Reading a minibinder's interface with FlgN

The target is flagellar protein FlgN from Dyella, possibly a single domain of it: MLKRALEDLDSELAAYRKLSGMLDEQFQTAKRLDTTSLVQVGDAIAQEVARLDQRRRARMQLLHVATTLANRLPAAKSKLARQALEKRCAELKQLAMQCKASTLRNGQLLASQYDIMQRVLRGEQHTYAPG

The starting binder is: VKQFNAPIEKYRKLAEEEGNPGGKAALARLRFLRRAMKDLHALDKLIRKLSGEPPSEDDEEEA

Predicted structure:
């Protein structure tokens, strides 16, 4: 039955939404320069990414089987099953692109803040005496 | 998929320049998203292939 595959896709959708939320939290944490929270959020993001990446192959095997089985159903049920798979696939693509955009947005902010911090630490506008 | 290539190259260079740990994390994230997008395109192709044709017993490849 393809119920298991649809449930797995719904779980993946939830995981991508969680990832998107953590990326937004990373942005907010970076804006307020909360370095402890920034580390914690970064670790959580990395763990979620690793978990999703580890499941990729098994998910694709399950989806391949489920799609094949959906095509063997009576025509009306087969159409509904394919539409359900297509909808979730499209939503996952959209969420992946959203996570890409958030990653790039966050990277720009963090790079800007890193550069500002380096200038402060170097004291570029201070007259630290040599020595 | 191709939309990921330029950002990945950017963060690959950043990860090399200064040991910026944020660069390595962003790179790994972008690489994962590219892999995931490739998977989703493959799934989309599979769905379209089957929707236009009767099944040809693709299950036999699983054996």
């Amino acid at each position: 039955m393809l119920k298991r595959a649809l449930e797995d896709l719904d779980s993946e959708l939830a995981a991508y939404r969680k990832l998107s939320g953590m990326l937004d939290e990373q942005f907010q944490t970076a804006k307020r320069l909360d370095t402890t929270s920034l580390v914690q959020v970064g670790d959580a993001i990395a763990q979620e990414v690793a978990r999703l990446d580890q499941r990729r192959r098994a998910r694709m095997q399950l989806l391949h089987v489920a799609t094949t089985l959906a095509n063997r159903l009576p025509a009306a049920k087969s159409k509904l099953a394919r539409q359900a798979l297509e909808k979730r696939c499209a939503e996952l693509k959209q969420l992946a692109m959203q996570c890409k955009a958030s990653t790039l947005r966050n990277g720009q902010l963090l790079a800007s803040q890193y550069d500002i911090m380096q200038r402060v630490l170097r004291g570029e506008q201070h007259t630290y005496a040599p020595g | 998929v191709k939309q990921f290539n330029a950002p990945i190259e950017k963060y690959r260079k950043l990860a090399e320049e200064e040991g910026n740990p944020g660069g390595k994390a962003a790179l790994a994230r972008l690489r994962f998203l590219r892999r995931a997008m490739k998977d989703l395109h493959a799934l989309d192709k599979l769905i379209r292939k089957l929707s236009g044709e009767p099944p040809s017993e693709d299950d036999e490849e699983e054996a």

The site lies along the target's helices. The binder's second helix runs across it, from the target's I45 and T103 at one end to N71 and R82 at the other, while its first helix meets the target's M97, K100 and L104. All structures and effects here are computed predictions, with no experiment to confirm them. Each variant is compared with the template, the best design so far, and mutations always name binder residues.

Is the I47V variant at least as good as the starting template? No, it is predicted to fall far short. I47, on the second helix, rests against the target's L85 and E86, and with valine no reliable binding arrangement emerges. Valine is just one carbon smaller, so reach may matter here.

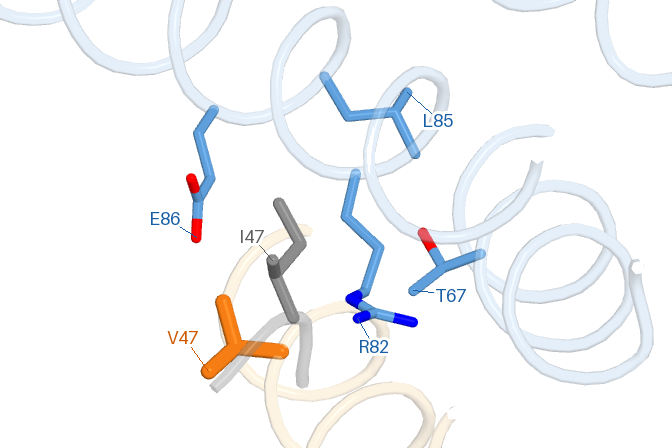
I47V overlaid on the earlier pose near target T67, R82, L85 and E86, with the old side chain gray, the new one orange and the target blue. Each close-up shows one of several predicted models, with close polar atoms joined by dashes; a bond that most other predictions lack is treated as absent in the text.

Does the A36K variant lose or gain affinity? It is predicted to lose a great deal. A36, midway along the second helix, only grazes the target's Y16 and R56, and the lysine variant cannot be placed with confidence. A long, positive side chain probably fits poorly in a narrow space beside an arginine.

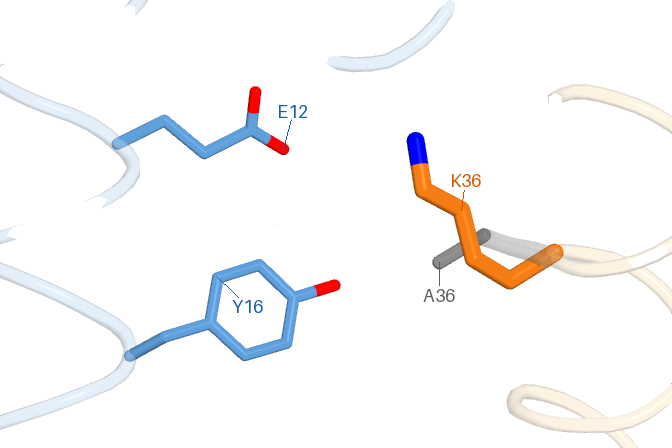
A36K overlaid on the earlier pose, with target E12 and Y16.

Would L33N hurt how the binder sticks? Yes, it is predicted to hurt badly. L33, also on the second helix, nestles against the target's A96, C99 and K100. Asparagine puts a polar amide on this largely nonpolar patch, which may be why no convincing complex forms.

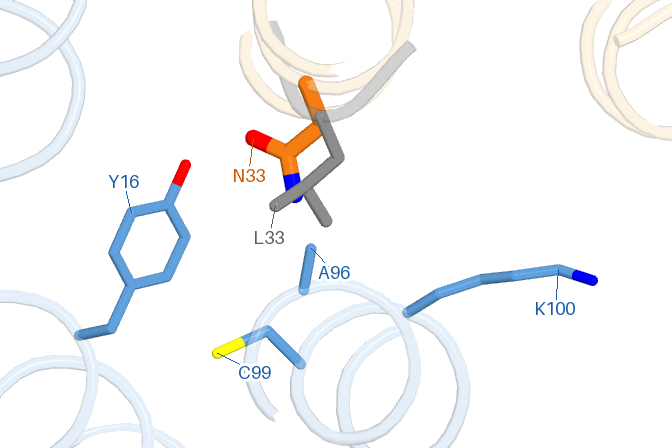
L33N overlaid on the earlier pose, with target Y16, A96, C99 and K100.

With L46G and I47H together, is the binder stronger or weaker? Weaker, by prediction. L46 lies against the target's H64 and T67, whereas glycine keeps no steady contact. H47 still meets the target's L85 and E86 and adds R82, but the binder's L50 loses target T67 and its S51 loses R82. This end of the helix seems to loosen, though neither mutation can be blamed alone.

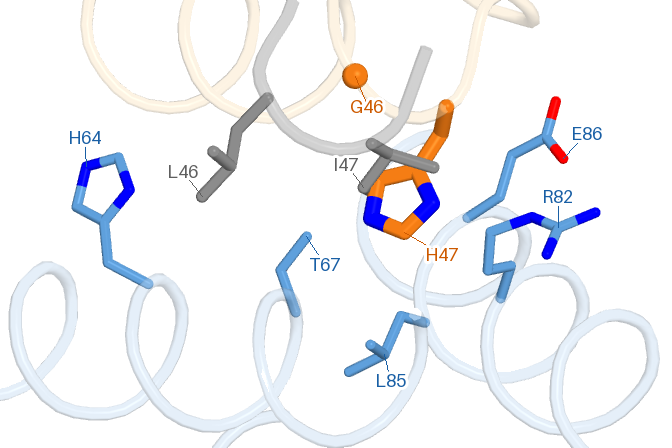
L46G and I47H, with target H64, T67, R82, L85 and E86.

Does L33K clear the bar set by the template? No, its predicted binding is far poorer. Leucine's fit against the target's A96, C99 and K100 gives way to an uncertain complex. Lysine has a long carbon chain, but it is unbranched and ends in a charge that is likely unwelcome here.

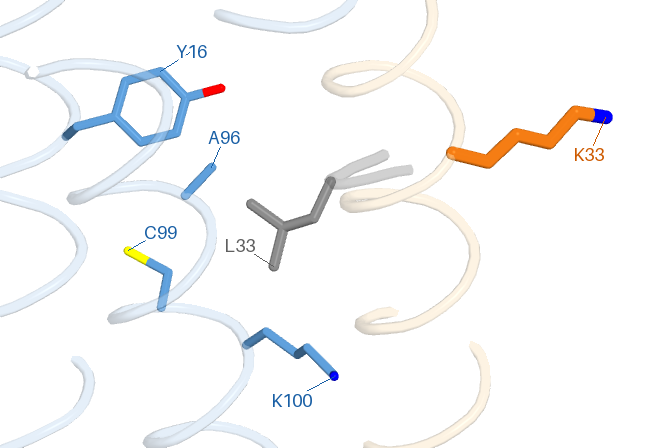
L33K overlaid on the earlier pose, with target Y16, A96, C99 and K100.

Is affinity gained or lost with L33A? Much is lost, according to the prediction, and again no dependable pose appears. Alanine is nonpolar but probably too short to fill leucine's place against the target's A96, C99 and K100. The position seems to need bulk as well as greasiness.

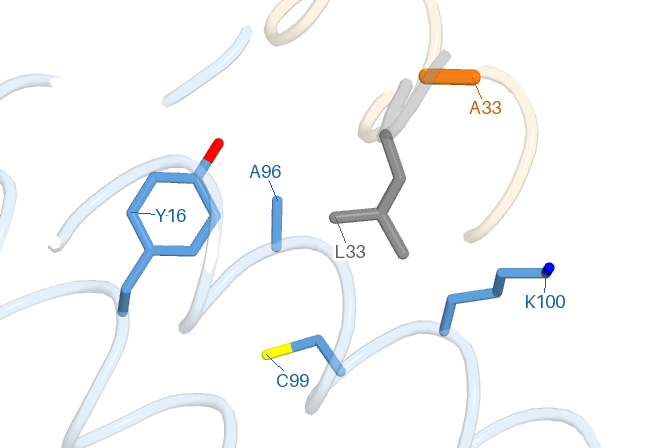
L33A overlaid on the earlier pose, with target Y16, A96, C99 and K100.

Would P7L harm binding? Yes, severely, in the model. P7, in the first helix, touches the target's L104. Leucine would seem a natural partner for another leucine, yet the variant has no reliable placement. Proline's compact ring or its backbone constraint may be what counts.

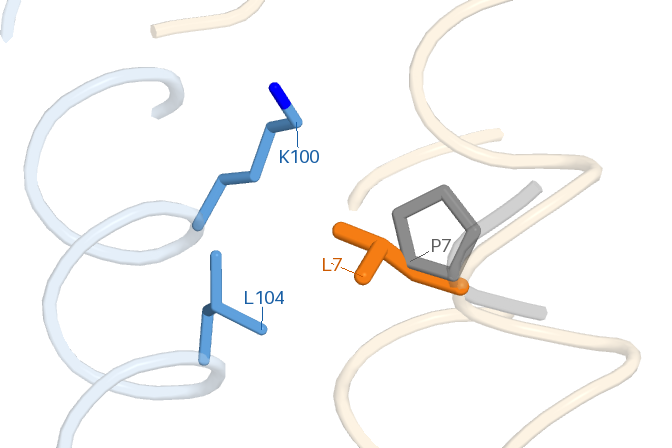
P7L, with target K100 and L104.

Would you call the P54F variant stronger or weaker? It is predicted to be weaker. P54, in the loop after the second helix, just brushes the target's N71. The variant docks differently, with F54 against the target's L63, C89, L92 and K93, where the binder's L40 and L43 sit in the template. An exposed aromatic ring may compete for that patch.

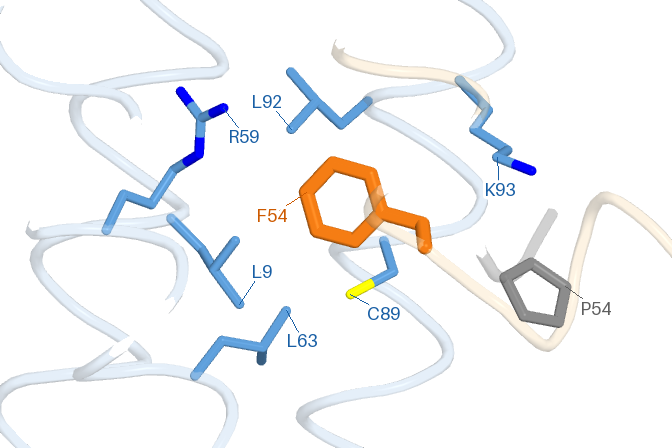
P54F with the old binder overlaid on the new pose, near target L63, C89, L92 and K93.

Can the variant with P7A and F32M match the template? No, it is expected to bind far less well, and its pose is uncertain. Besides P7's contact with the target's L104, this pair alters F32, a second-helix ring lying among the target's Y16, V49, L52, D53 and R56. Flexible methionine may fill that space less well, but the two effects cannot be separated.

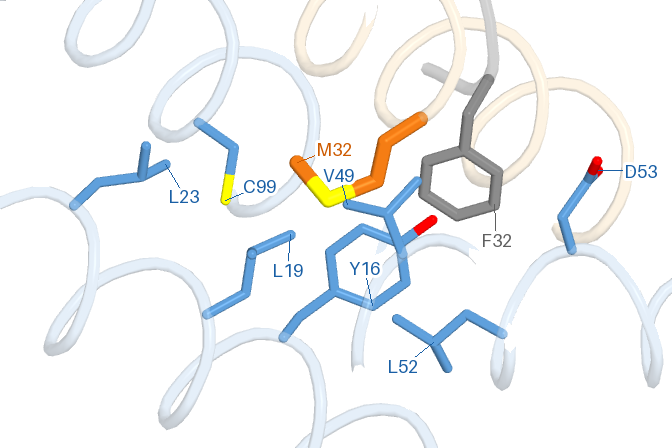
F32M overlaid on the earlier pose, with target residues including Y16, V49, L52 and D53.

Does P7Y raise or lower affinity? It lowers predicted affinity sharply. Tyrosine gives up proline's contact with the target's L104 and finds no stable replacement. The pose shifts: the binder's Y11 reaches target M117, but its Q3 loses a backbone hydrogen bond to target K100, and its F4 leaves M97 and K100. As with leucine, a larger residue may unseat the first helix.

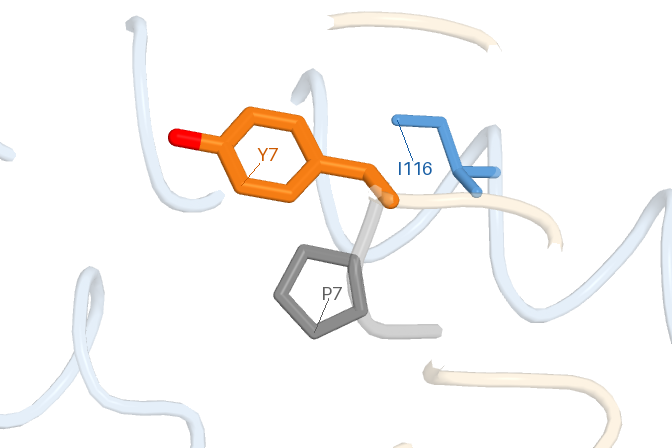
P7Y with the old binder overlaid on the new pose, near target I116.

Would Q3P and Y11F together hurt binding? No, they are predicted to help. Both lie in the first helix. P3 drops glutamine's contact with the target's M97 but keeps the backbone hydrogen bond to K100. Y11 only skims the target's T103, L104, G107 and Q108, whereas F11 settles onto L104 and G107 as the pose shifts. Losing the hydroxyl may let the ring sit closer, and proline often suits the start of a helix, but neither mutation is tested alone. Both enter the template.

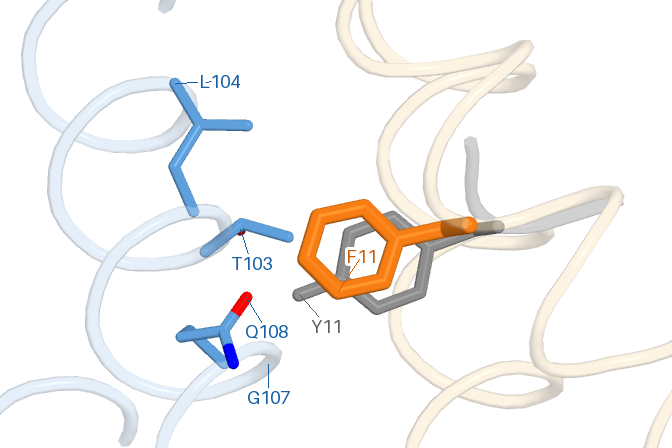
Y11F, with target T103, L104, G107 and Q108.

If L33S is made in this new template, is the result stronger or weaker? Much weaker, as modelled, with no trustworthy pose. Small, polar serine presumably offers neither the bulk nor the nonpolar surface that leucine presents to the target's A96, C99 and K100.

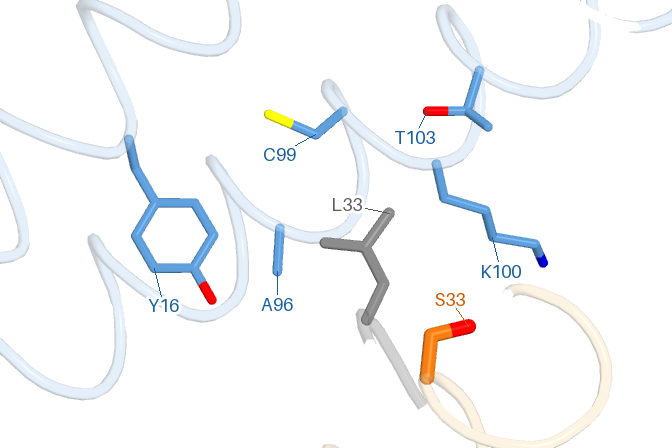
L33S overlaid on the earlier pose, with target Y16, A96, C99, K100 and T103.

Does the R29Q variant measure up to the template? Yes, and it is predicted to surpass it. In the template, R29 of the second helix leans on the target's I45. Glutamine keeps that contact and also touches and hydrogen bonds to the target's T103. Elsewhere, the binder's N20 gains a hydrogen bond to target D115. A shorter, neutral amide seems to suit this partly nonpolar spot better than arginine. R29Q joins the template.

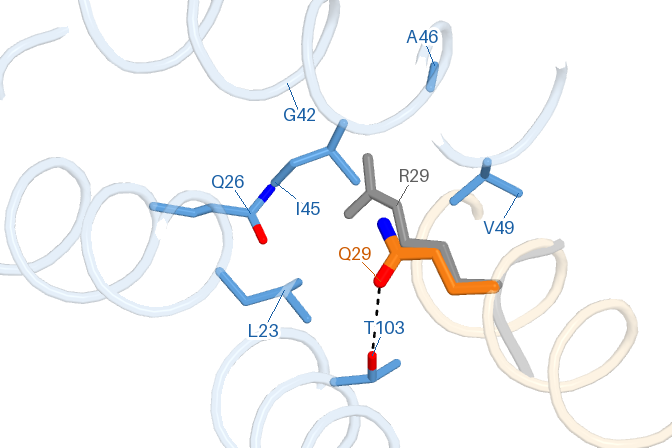
R29Q, with target residues including L23, I45, V49 and T103.

Do F32R and D39E together gain or lose affinity? The prediction is a heavy loss. The binder adopts another pose, in which R32 leaves phenylalanine's site around the target's Y16, V49 and L52 for A46 and a salt bridge with D43. D39, on the second helix, pairs with the target's R56 and touches M60, but E39 ends up near the like charge of target D53. Either mutation could drive the move, and the new salt bridge does not compensate.

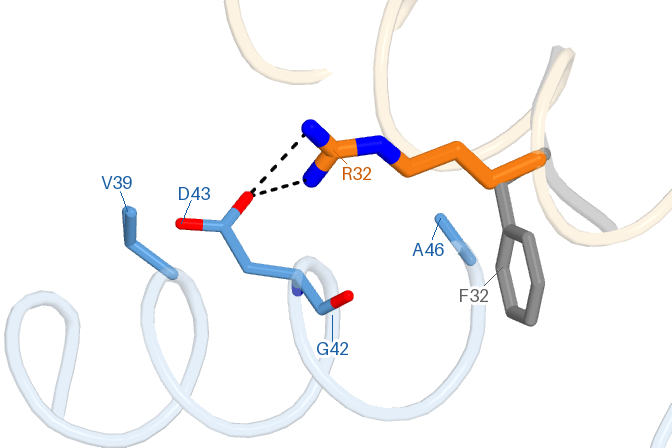
F32R with the old binder overlaid on the new pose, near target V39, G42, D43 and A46.

Would L30F with D39N damage binding? Yes, greatly, by prediction, and the docking again changes. L30, on the second helix, contacts the target's T103 and L104, while F30 lands on G107, L110, A111 and Y114. N39 trades the salt bridge with target R56 for hydrogen bonds to Y16 and D53. Added bulk, lost charge or both could be responsible.

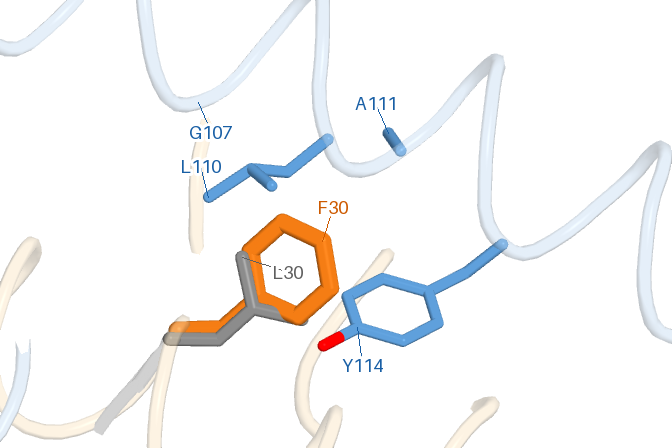
L30F with the old binder overlaid on the new pose, near target G107, L110, A111 and Y114.

Is a binder carrying R35Y and S51A stronger or weaker? Weaker, the model suggests. R35, on the second helix, forms a salt bridge with the target's D53 despite lying near positive R56. Tyrosine keeps the R56 contact but loses the bridge, while A51, like serine, touches target R82. The binder's D39 now packs against target R56, F32 no longer does, and L50 leaves target R82. The lost bridge is a plausible cause, though it is not isolated.

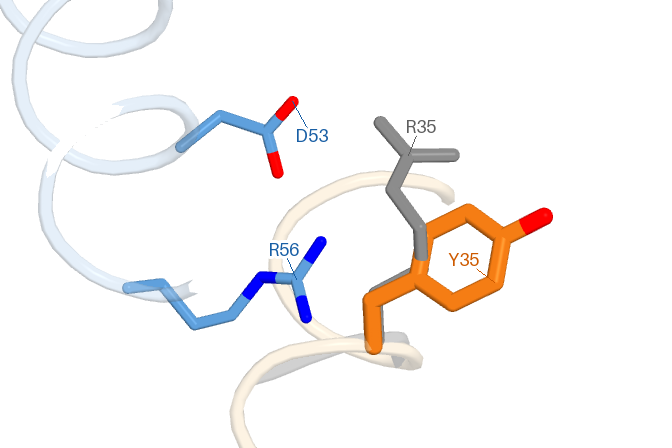
R35Y, with target D53 and R56.

Is L50I at least as good as the template? Yes, it is predicted to roughly match it. Near the end of the second helix, L50 meets the target's A70, N71 and R82. Isoleucine keeps A70 and R82 and exchanges N71 for T67 and S78, so either nonpolar shape appears to fit. With no clear gain, the template keeps leucine.

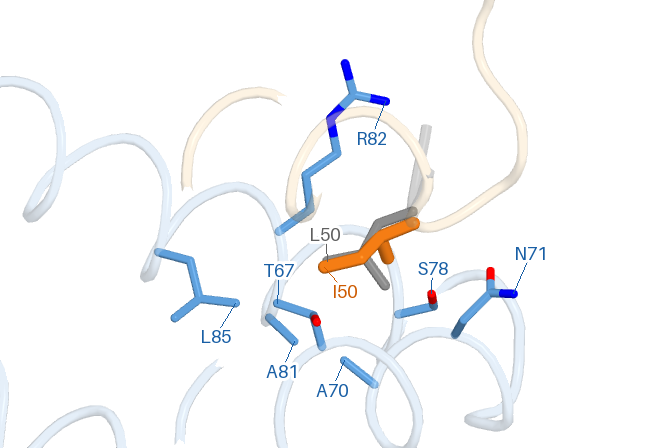
L50I, with target T67, A70, N71, S78 and R82.

The best design carries Q3P, Y11F and R29Q, and is predicted to bind far better than the start, with a confidently modelled interface: VKPFNAPIEKFRKLAEEEGNPGGKAALAQLRFLRRAMKDLHALDKLIRKLSGEPPSEDDEEEA

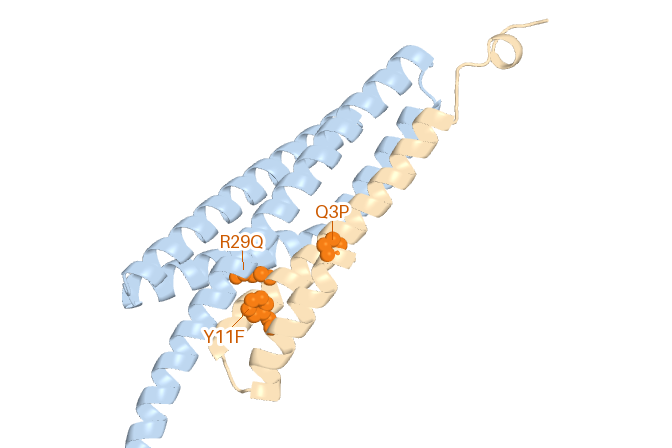
The final complex, with the target pale blue, the binder pale orange and the changed side chains as orange spheres.

For this target, the predictions favor a helix with a closely fitted nonpolar face. The clearest preference is leucine at binder position 33, against the target's A96, C99 and K100, where smaller, polar and charged replacements all fare badly. Position 47 prefers isoleucine to valine, position 36 prefers alanine to lysine, and position 50 accepts leucine or isoleucine. L30, F32 and L46 look worth keeping, though they are only changed in pairs, and the untested L40 and L43 cover the patch around target C89.

Around that face, the predictions favor glutamine at 29 for the target's T103 and, less certainly, the binder's R35 and D39 opposite target D53 and R56. The first helix does best with P7 kept against target L104 and with P3 and F11 together. Avoid large residues at 7, phenylalanine in the loop at 54, and trusting new contacts that come at the cost of the established pose.